Engineer: The target is an ArsR family transcriptional regulator: MMVKAEDKCEVWAVDEEKVLKAKKGLPPDEAFTVLSETFGALADSNRAKILHSLLNQELCVCDIACVVGISESAISQHLRILRTLRLVKQRKQGRMMYYSLNDNHIRQLLEICLEHTKHP

The starting design is an 86-residue minibinder: NNDKNLTPAERAAALMLMLALGALMLRYRDMAREEKAKGKKLSPTNRQDLEWLMAHTEQVIADYPSFKKAIKVLREIMKESREALG

Predicted complex (target, then binder):
């Protein structure tokens, strides 16, 4: 016998004090948007590979495309997303555009996350 | 203090949350630094957002005390964020 309504109230009865307390704890909508976008950016396997490739080095778009194994156009789209979220930064040198992780704190946190995947 | 028995999936989720909070706080820290360089202060709305993020991060730290390396990085970000606010 499956119970299809397990996640519904049998009776609508709102505890106004709990609701008010929860509402006061909510971040502004913009903070939720940025947080969800950051999770989304990190949840893509190609973007994860891009970030991994930049852990200890700066790479141009062509090098990243070779490492990840997808087109330069696709890499550029991913890098735009990562740069908008301030996970990577770009540096122009002559005709080349190089990418690196935006901040040492991001590198440290990413390394911790990746170390977890080795030792689940 | 109940993070000793987390599954691998739960540990990964906690670390991803910490990474996302860190990245978001860094965004606000950089905004505060940019405004300070112009002789201005972060807008009241953005200041509230950063303060909320720091308080929420303290709660996450309290919930996951065993993640010492990540916590150290988050505390460094919070320290720099407070300095950027003035």
């Amino acid at each position: 016998m499956m119970v299809k309504a397990e996640d519904k109230c049998e009776v609508w009865a709102v505890d106004e004090e709990k609701v008010l307390k929860a509402k006061k704890g909510l971040p502004p909508d913009e903070a939720f948007t940025v947080l969800s976008e950051t999770f989304g950016a990190l949840a893509d396997s190609n973007r994860a590979k891009i970030l991994h490739s930049l852990l200890n080095q700066e790479l141009c778009v062509c090098d990243i495309a070779c490492v990840v194994g997808i087109s330069e156009s696709a890499i550029s789209q991913h890098l735009r997303i990562l740069r908008t979220l301030r996970l990577v930064k770009q540096r122009k040198q002559g005709r080349m555009m190089y990418y690196s992780l935006n901040d040492n704190h991001i590198r440290q946190l990413l390394e911790i996350c990746l170390e977890h995947t080795k030792h689940p | 203090n109940n993070d000793k028995n987390l599954t691998p999936a739960e540990r990964a989720a906690a670390l991803m949350l910490m990474l996302a909070l860190g990245a978001l706080m860094l965004r606000y820290r950089d905004m505060a630094r940019e405004e300070k360089a112009k002789g201005k202060k972060l807008s009241p709305t953005n200041r509230q957002d950063l303060e909320w993020l720091m308080a929420h991060t303290e709660q996450v730290i309290a919930d996951y005390p065993s993640f010492k390396k990540a916590i150290k990085v988050l505390r460094e970000i919070m320290k720099e964020s407070r300095e950027a606010l003035g």

How does it sit?

Analyst: All structures and binding effects here are computed predictions, not measurements. The binder's first helix lays nonpolar side chains against target residues including Phe39, Leu42 and Leu109. Its second helix meets the target's loop at Pro27 and Pro28, and its third runs along target His105 to Ile112.

Engineer: Does threonine in place of the binder's Glu80 improve or worsen binding?

Analyst: It worsens predicted binding. Glu80 hydrogen-bonds to target His105, which shorter threonine may not reach, but the variant has no reliable pose to show this.

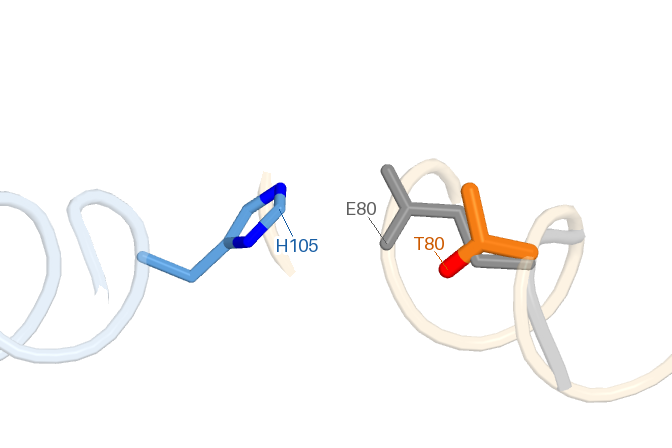
Threonine in place of Glu80 near target His105, with the old side chain gray, the new one orange and target residues blue. The close-ups each come from a single predicted structure, whose polar contacts are dashed; only those that persist from model to model count as bonds in the text.

Engineer: Do tyrosine in place of Arg29 and leucine in place of Glu80 weaken the interaction?

Analyst: Yes, the modelled interaction weakens. Tyrosine cannot reproduce Arg29's salt bridge to target Asp103, nor leucine the hydrogen bond to His105. Either loss could matter, though the binder's placement is uncertain.

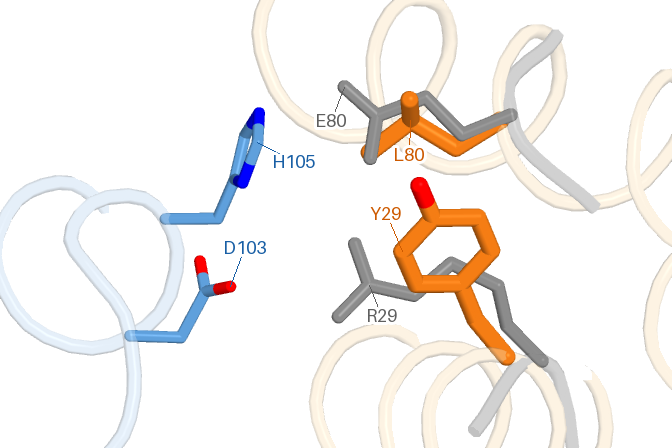
Tyrosine in place of Arg29 and leucine in place of Glu80, with target Asp103 and His105.

Engineer: Are histidine in place of Pro8 and serine in place of Val73 bad news?

Analyst: Yes, predicted binding suffers. Pro8 makes a backbone hydrogen bond to target His116, and Val73 rests against target His105, Gln108 and Leu109. Small, polar serine may cover that patch poorly, but no dependable structure emerges.

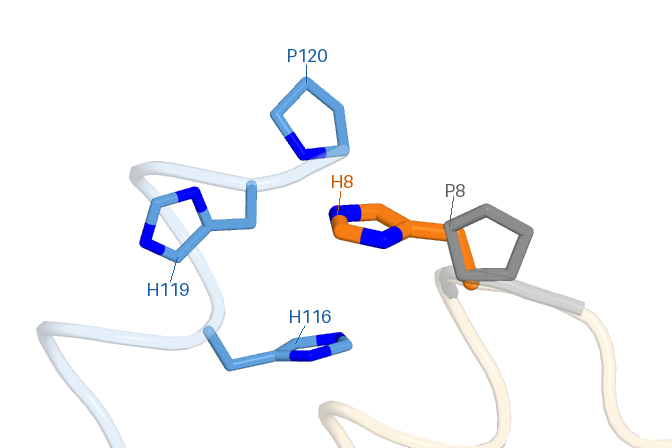
Histidine in place of Pro8, with target His116, His119 and Pro120.

Engineer: Predict the consequence of threonine in place of Pro8 and lysine in place of Asp30.

Analyst: Probably weaker engagement, so the starting design stays. Lysine would put a positive charge where Asp30 grazes target Arg86 and Asn102. Repulsion is possible, as is a cost from losing rigid proline, but the pose is too uncertain to tell.

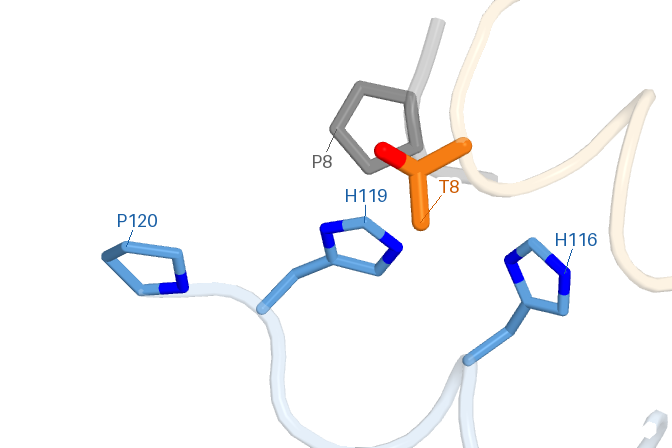
Threonine in place of Pro8, with target His116, His119 and Pro120.

Engineer: Does isoleucine in place of Asp49 raise, lower or preserve binding?

Analyst: It raises predicted binding greatly, giving the best design so far. Asp49, on the second helix, touches target Pro28 but holds its negative charge near target Glu30. Isoleucine packs against Pro28, Glu30 and Ala31, probably trading repulsion for nonpolar contact. Elsewhere, binder Thr45 reaches Pro28 and binder Leu24 reaches Thr38, although Pro8 loses its hydrogen bond.

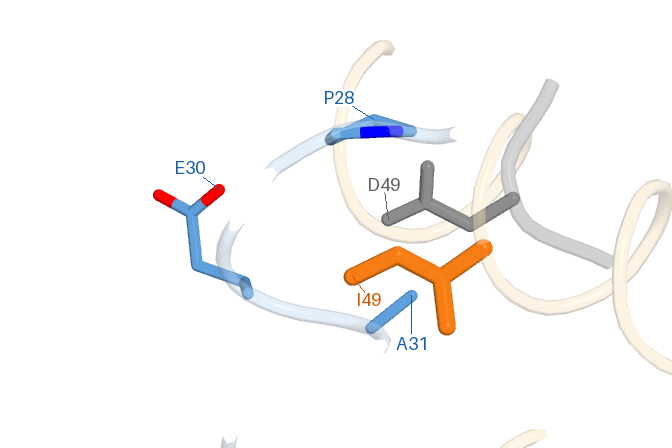
Isoleucine in place of Asp49, with target Pro28, Glu30 and Ala31.

Engineer: Building on that, do threonine in place of Arg11 and asparagine in place of Ile49 improve or worsen binding?

Analyst: They worsen it sharply in the prediction. Thr11 meets target His116 more fully than arginine does, but Asn49 only brushes target Pro28 and Ala31, and binder Thr45 and Gln48 lose their packing on Pro28. The polar asparagine seems the likelier cause, though it isn't isolated.

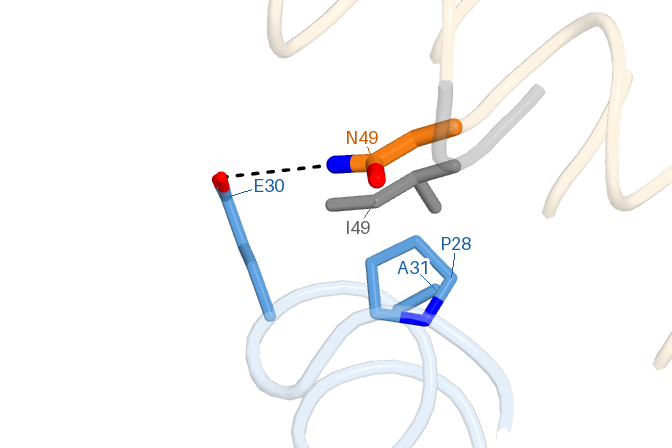
Asparagine in place of Ile49, with target Pro28, Glu30 and Ala31.

Engineer: Does asparagine in place of Ile77 weaken the interaction?

Analyst: Yes, the computed interaction is far weaker. Ile77, on the third helix, lies against target His105, which asparagine hardly reaches. That ring apparently favors a nonpolar cover.

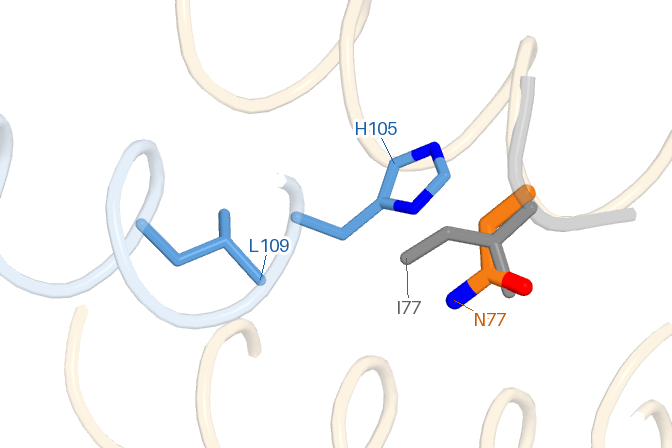
Asparagine in place of Ile77, with target His105 and Leu109.

Engineer: Are tryptophan in place of Leu19 and methionine in place of Tyr28 bad news?

Analyst: Yes, predicted binding suffers badly. Leu19 sits among target Leu42, Leu109, Leu110 and Cys113. Tryptophan exchanges Leu110 for Leu87 and may be too bulky for the pocket. Met28 also gives up tyrosine's faint contact with target Val34, so either substitution could contribute.

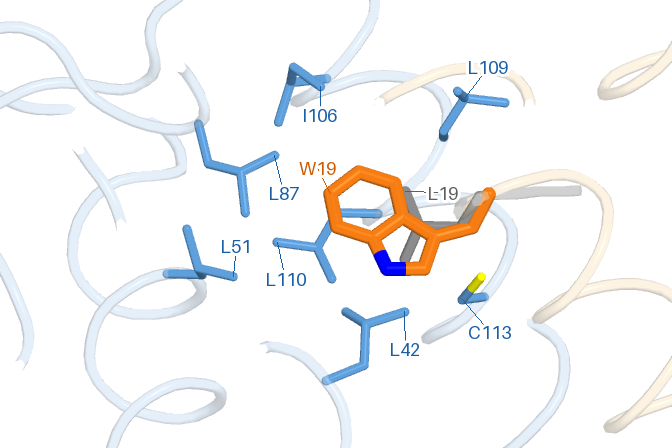
Tryptophan in place of Leu19, with target residues including Leu42, Leu87, Leu109, Leu110 and Cys113.

Engineer: What do you expect from threonine in place of Ala20 and phenylalanine in place of His56?

Analyst: Stronger predicted engagement, and both carry forward. Thr20 keeps alanine's contact with target Phe39 and adds Thr38. Phe56 grazes target Leu35, whereas histidine has no lasting partner, and binder Ala70 settles against target Ile112. Fuller packing may explain the gain, but neither substitution can take sole credit.

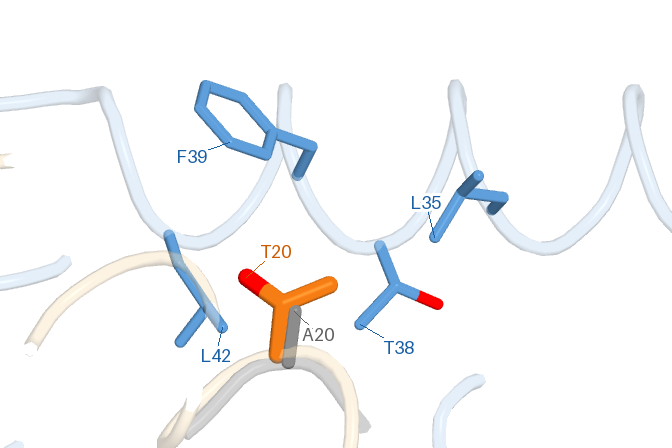
Threonine in place of Ala20, with target Leu35, Thr38, Phe39 and Leu42.

Engineer: Does phenylalanine in place of Leu24 raise, lower or preserve binding?

Analyst: It lowers modelled binding. Leu24, on the first helix, touches target Val34, Leu35 and Thr38. Phenylalanine keeps the first two and swaps Thr38 for Ala31. The large, rigid ring may fit awkwardly against this target helix.

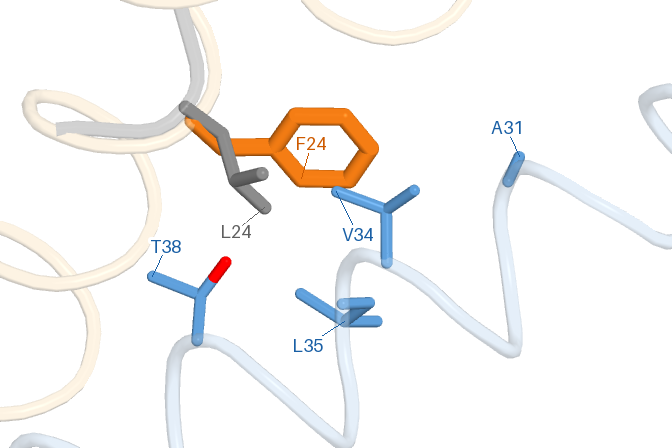
Phenylalanine in place of Leu24, with target Ala31, Val34, Leu35 and Thr38.

Engineer: Do isoleucine in place of Leu15 and leucine in place of Val73 improve or worsen binding?

Analyst: They worsen predicted binding greatly. Ile15 retains target Cys113 and His116. Leu73 retains target Gln108 and Leu109 but loses His105, and binder Ala70 comes off target Ile112. The longer leucine may displace the third helix, although altered branching at position 15 could also cost something.

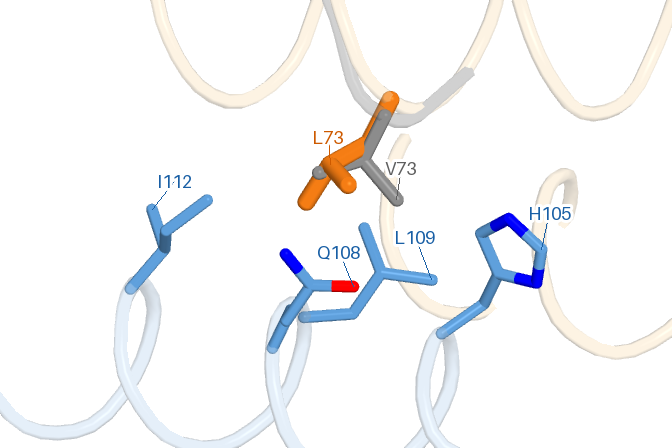
Leucine in place of Val73, with target His105, Gln108, Leu109 and Ile112.

Engineer: Does phenylalanine in place of Leu24, now with valine in place of Phe56, weaken the interaction?

Analyst: Yes, it is predicted weaker than the best design so far. Phe24 again shifts from target Thr38 to Ala31, and Val56 loses the light touch on target Leu35. Binder Ile49 gains contact with target Pro28, evidently without compensating.

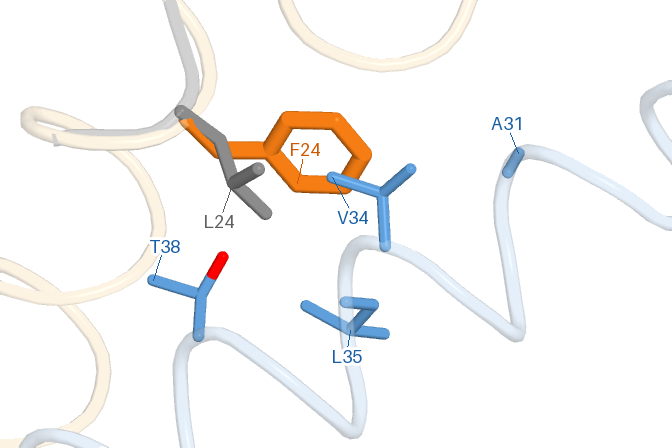
Phenylalanine in place of Leu24, beside target Ala31, Val34, Leu35 and Thr38.

Engineer: Is methionine in place of Leu15 bad news?

Analyst: No, the prediction is about neutral, so leucine stays. Flexible, nonpolar methionine keeps target Cys113 and His116 and adds Ile112, but the extra contact brings no clear benefit.

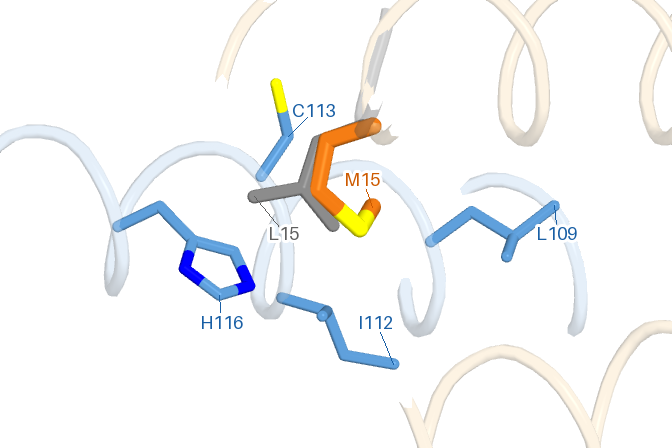
Methionine in place of Leu15, with target Leu109, Ile112, Cys113 and His116.

Engineer: Predict the consequence of alanine in place of both Pro8 and Leu24.

Analyst: Probably stronger engagement, and this step becomes the best design so far. Ala8 keeps the backbone hydrogen bond to target His116, while Ala24 merely skims target Val34 and Thr38. Elsewhere, binder Arg27 gains a salt bridge to target Glu37, binder Asp30 a hydrogen bond to Asn102, and binder Thr45 contact with target Glu30. Less bulk at position 24 may let the helix settle, though Ala8 could contribute too.

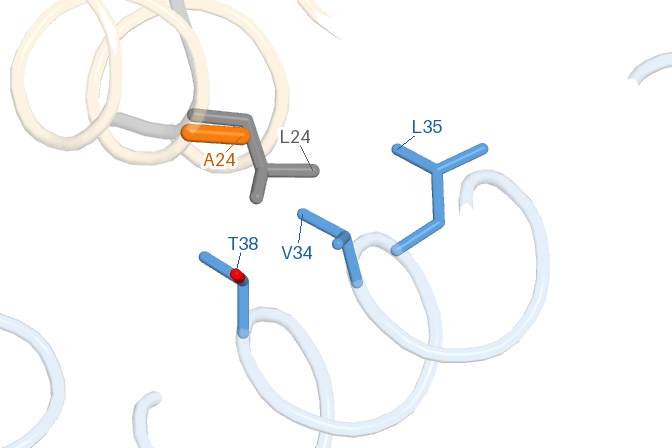
Alanine in place of Leu24, with target Val34, Leu35 and Thr38.

Engineer: Does lysine in place of Val73 raise, lower or preserve binding?

Analyst: It lowers computed binding. Lysine keeps valine's partners and adds a hydrogen bond to target Gln108, while binder Glu80 gains one to His105. However, Ala70 loses target Ile112, and a charge beside this nonpolar patch may cost more than those bonds return.

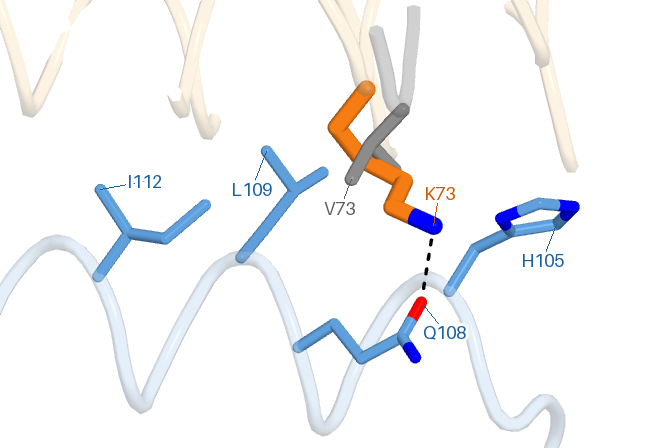
Lysine in place of Val73, with target His105, Gln108, Leu109 and Ile112.

Engineer: Do asparagine in place of Met16 and tyrosine in place of Lys69 improve or worsen binding?

Analyst: They worsen it in the prediction. Met16 reaches target Phe39, Leu42 and Ala43, whereas short, polar asparagine only brushes Cys113. Tyr69 holds target Ile112 but lacks lysine's salt bridge to Glu115. Both losses are plausible causes.

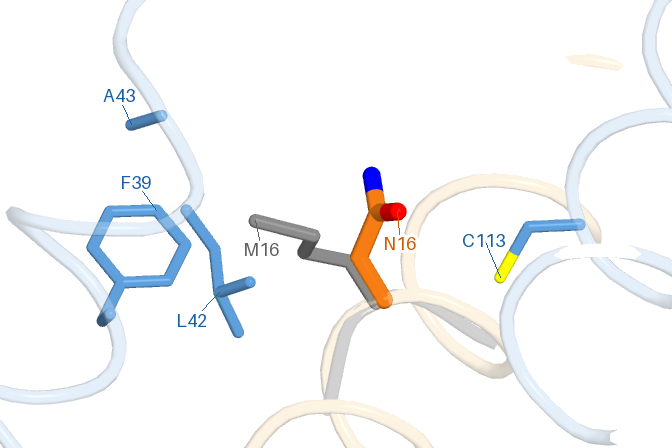
Asparagine in place of Met16, with target Phe39, Leu42, Ala43 and Cys113.

Engineer: Do serine in place of Gln48 and valine in place of Ile49 weaken the interaction?

Analyst: No, the modelled interaction is essentially unaffected, and neither is kept. Serine has less contact with target Pro28 than glutamine does. Valine meets target Glu30 and Ala31, where isoleucine meets Glu30 and Val34, so a smaller branched, nonpolar residue seems to serve.

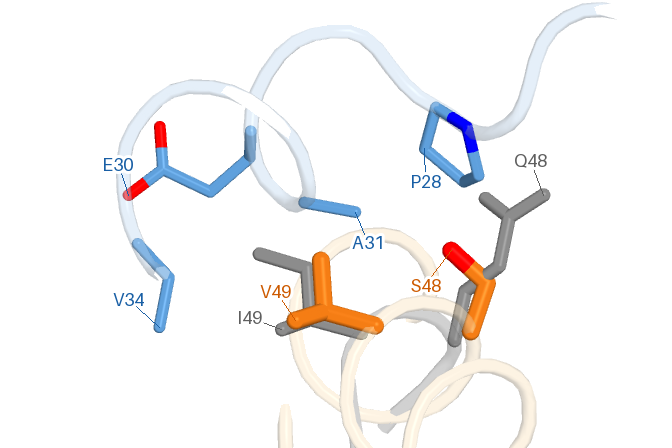
Valine in place of Ile49 and serine in place of Gln48, with target Pro28, Glu30, Ala31 and Val34.

Engineer: Are glycine in place of the binder's Glu34 and leucine in place of Ala70 bad news?

Analyst: Yes, predicted binding suffers. Glycine removes a salt bridge to target Arg86 and may loosen the first helix. Leu70 keeps target Ile112 and adds Leu109, while binder Leu26 loses target Asp103. This step can't show whether leucine alone helps or harms.

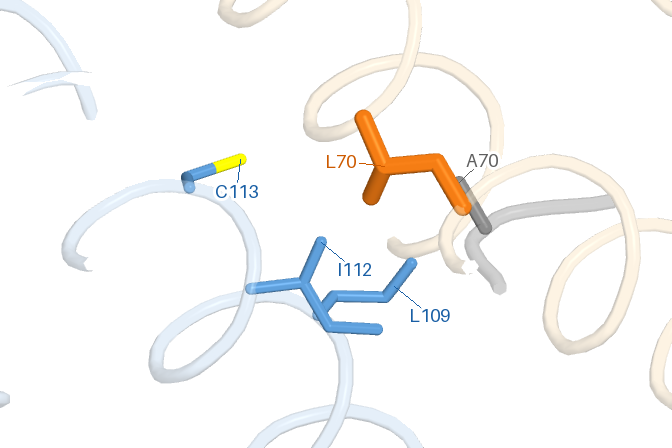
Leucine in place of Ala70, with target Leu109, Ile112 and Cys113.

Engineer: What do you expect from alanine in place of Val73?

Analyst: Weaker predicted engagement. Alanine retains target Leu109 but loses His105 and Gln108, apparently being too small to span them. Binder Lys69 also loses its salt bridge to target Glu115, and Ala70 its contact with Ile112.

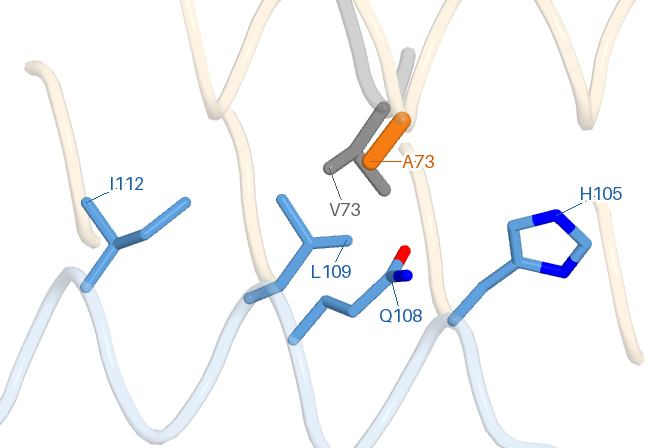
Alanine in place of Val73, with target His105, Gln108, Leu109 and Ile112.

Engineer: Which design ranks best overall?

Analyst: The one carrying Ala8, Thr20, Ala24, Ile49 and Phe56, which has a confidently modelled interface and is predicted to bind far better than the start: NNDKNLTAAERAAALMLMLTLGAAMLRYRDMAREEKAKGKKLSPTNRQILEWLMAFTEQVIADYPSFKKAIKVLREIMKESREALG

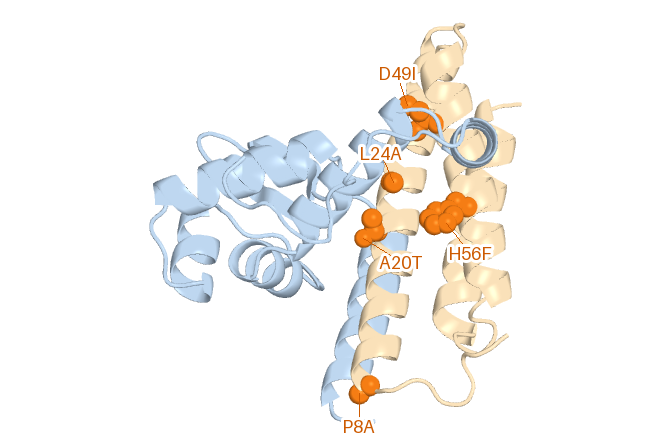
The whole final complex, with the target pale blue, the binder pale orange and side chains that differ from the start as orange spheres.

Engineer: What does this target want from a binder?

Analyst: The predictions favor nonpolar side chains of well-matched size. Single substitutions give the clearest evidence: isoleucine at binder position 49 beside target Glu30, isoleucine at 77 against target His105, and valine at 73 across target His105, Gln108 and Leu109. Leucine or methionine serves at 15.

Paired substitutions suggest, less firmly, keeping binder Met16 and Leu19 around target Leu42, combining Thr20 with Phe56, and combining Ala8 with Ala24. They also support keeping the salt bridges from binder Arg29, Glu34 and Lys69 to target Asp103, Arg86 and Glu115, respectively.

The predictions disfavor a negative charge at binder position 49, asparagine at 77, threonine at 80, phenylalanine at 24, and lysine or alanine at 73.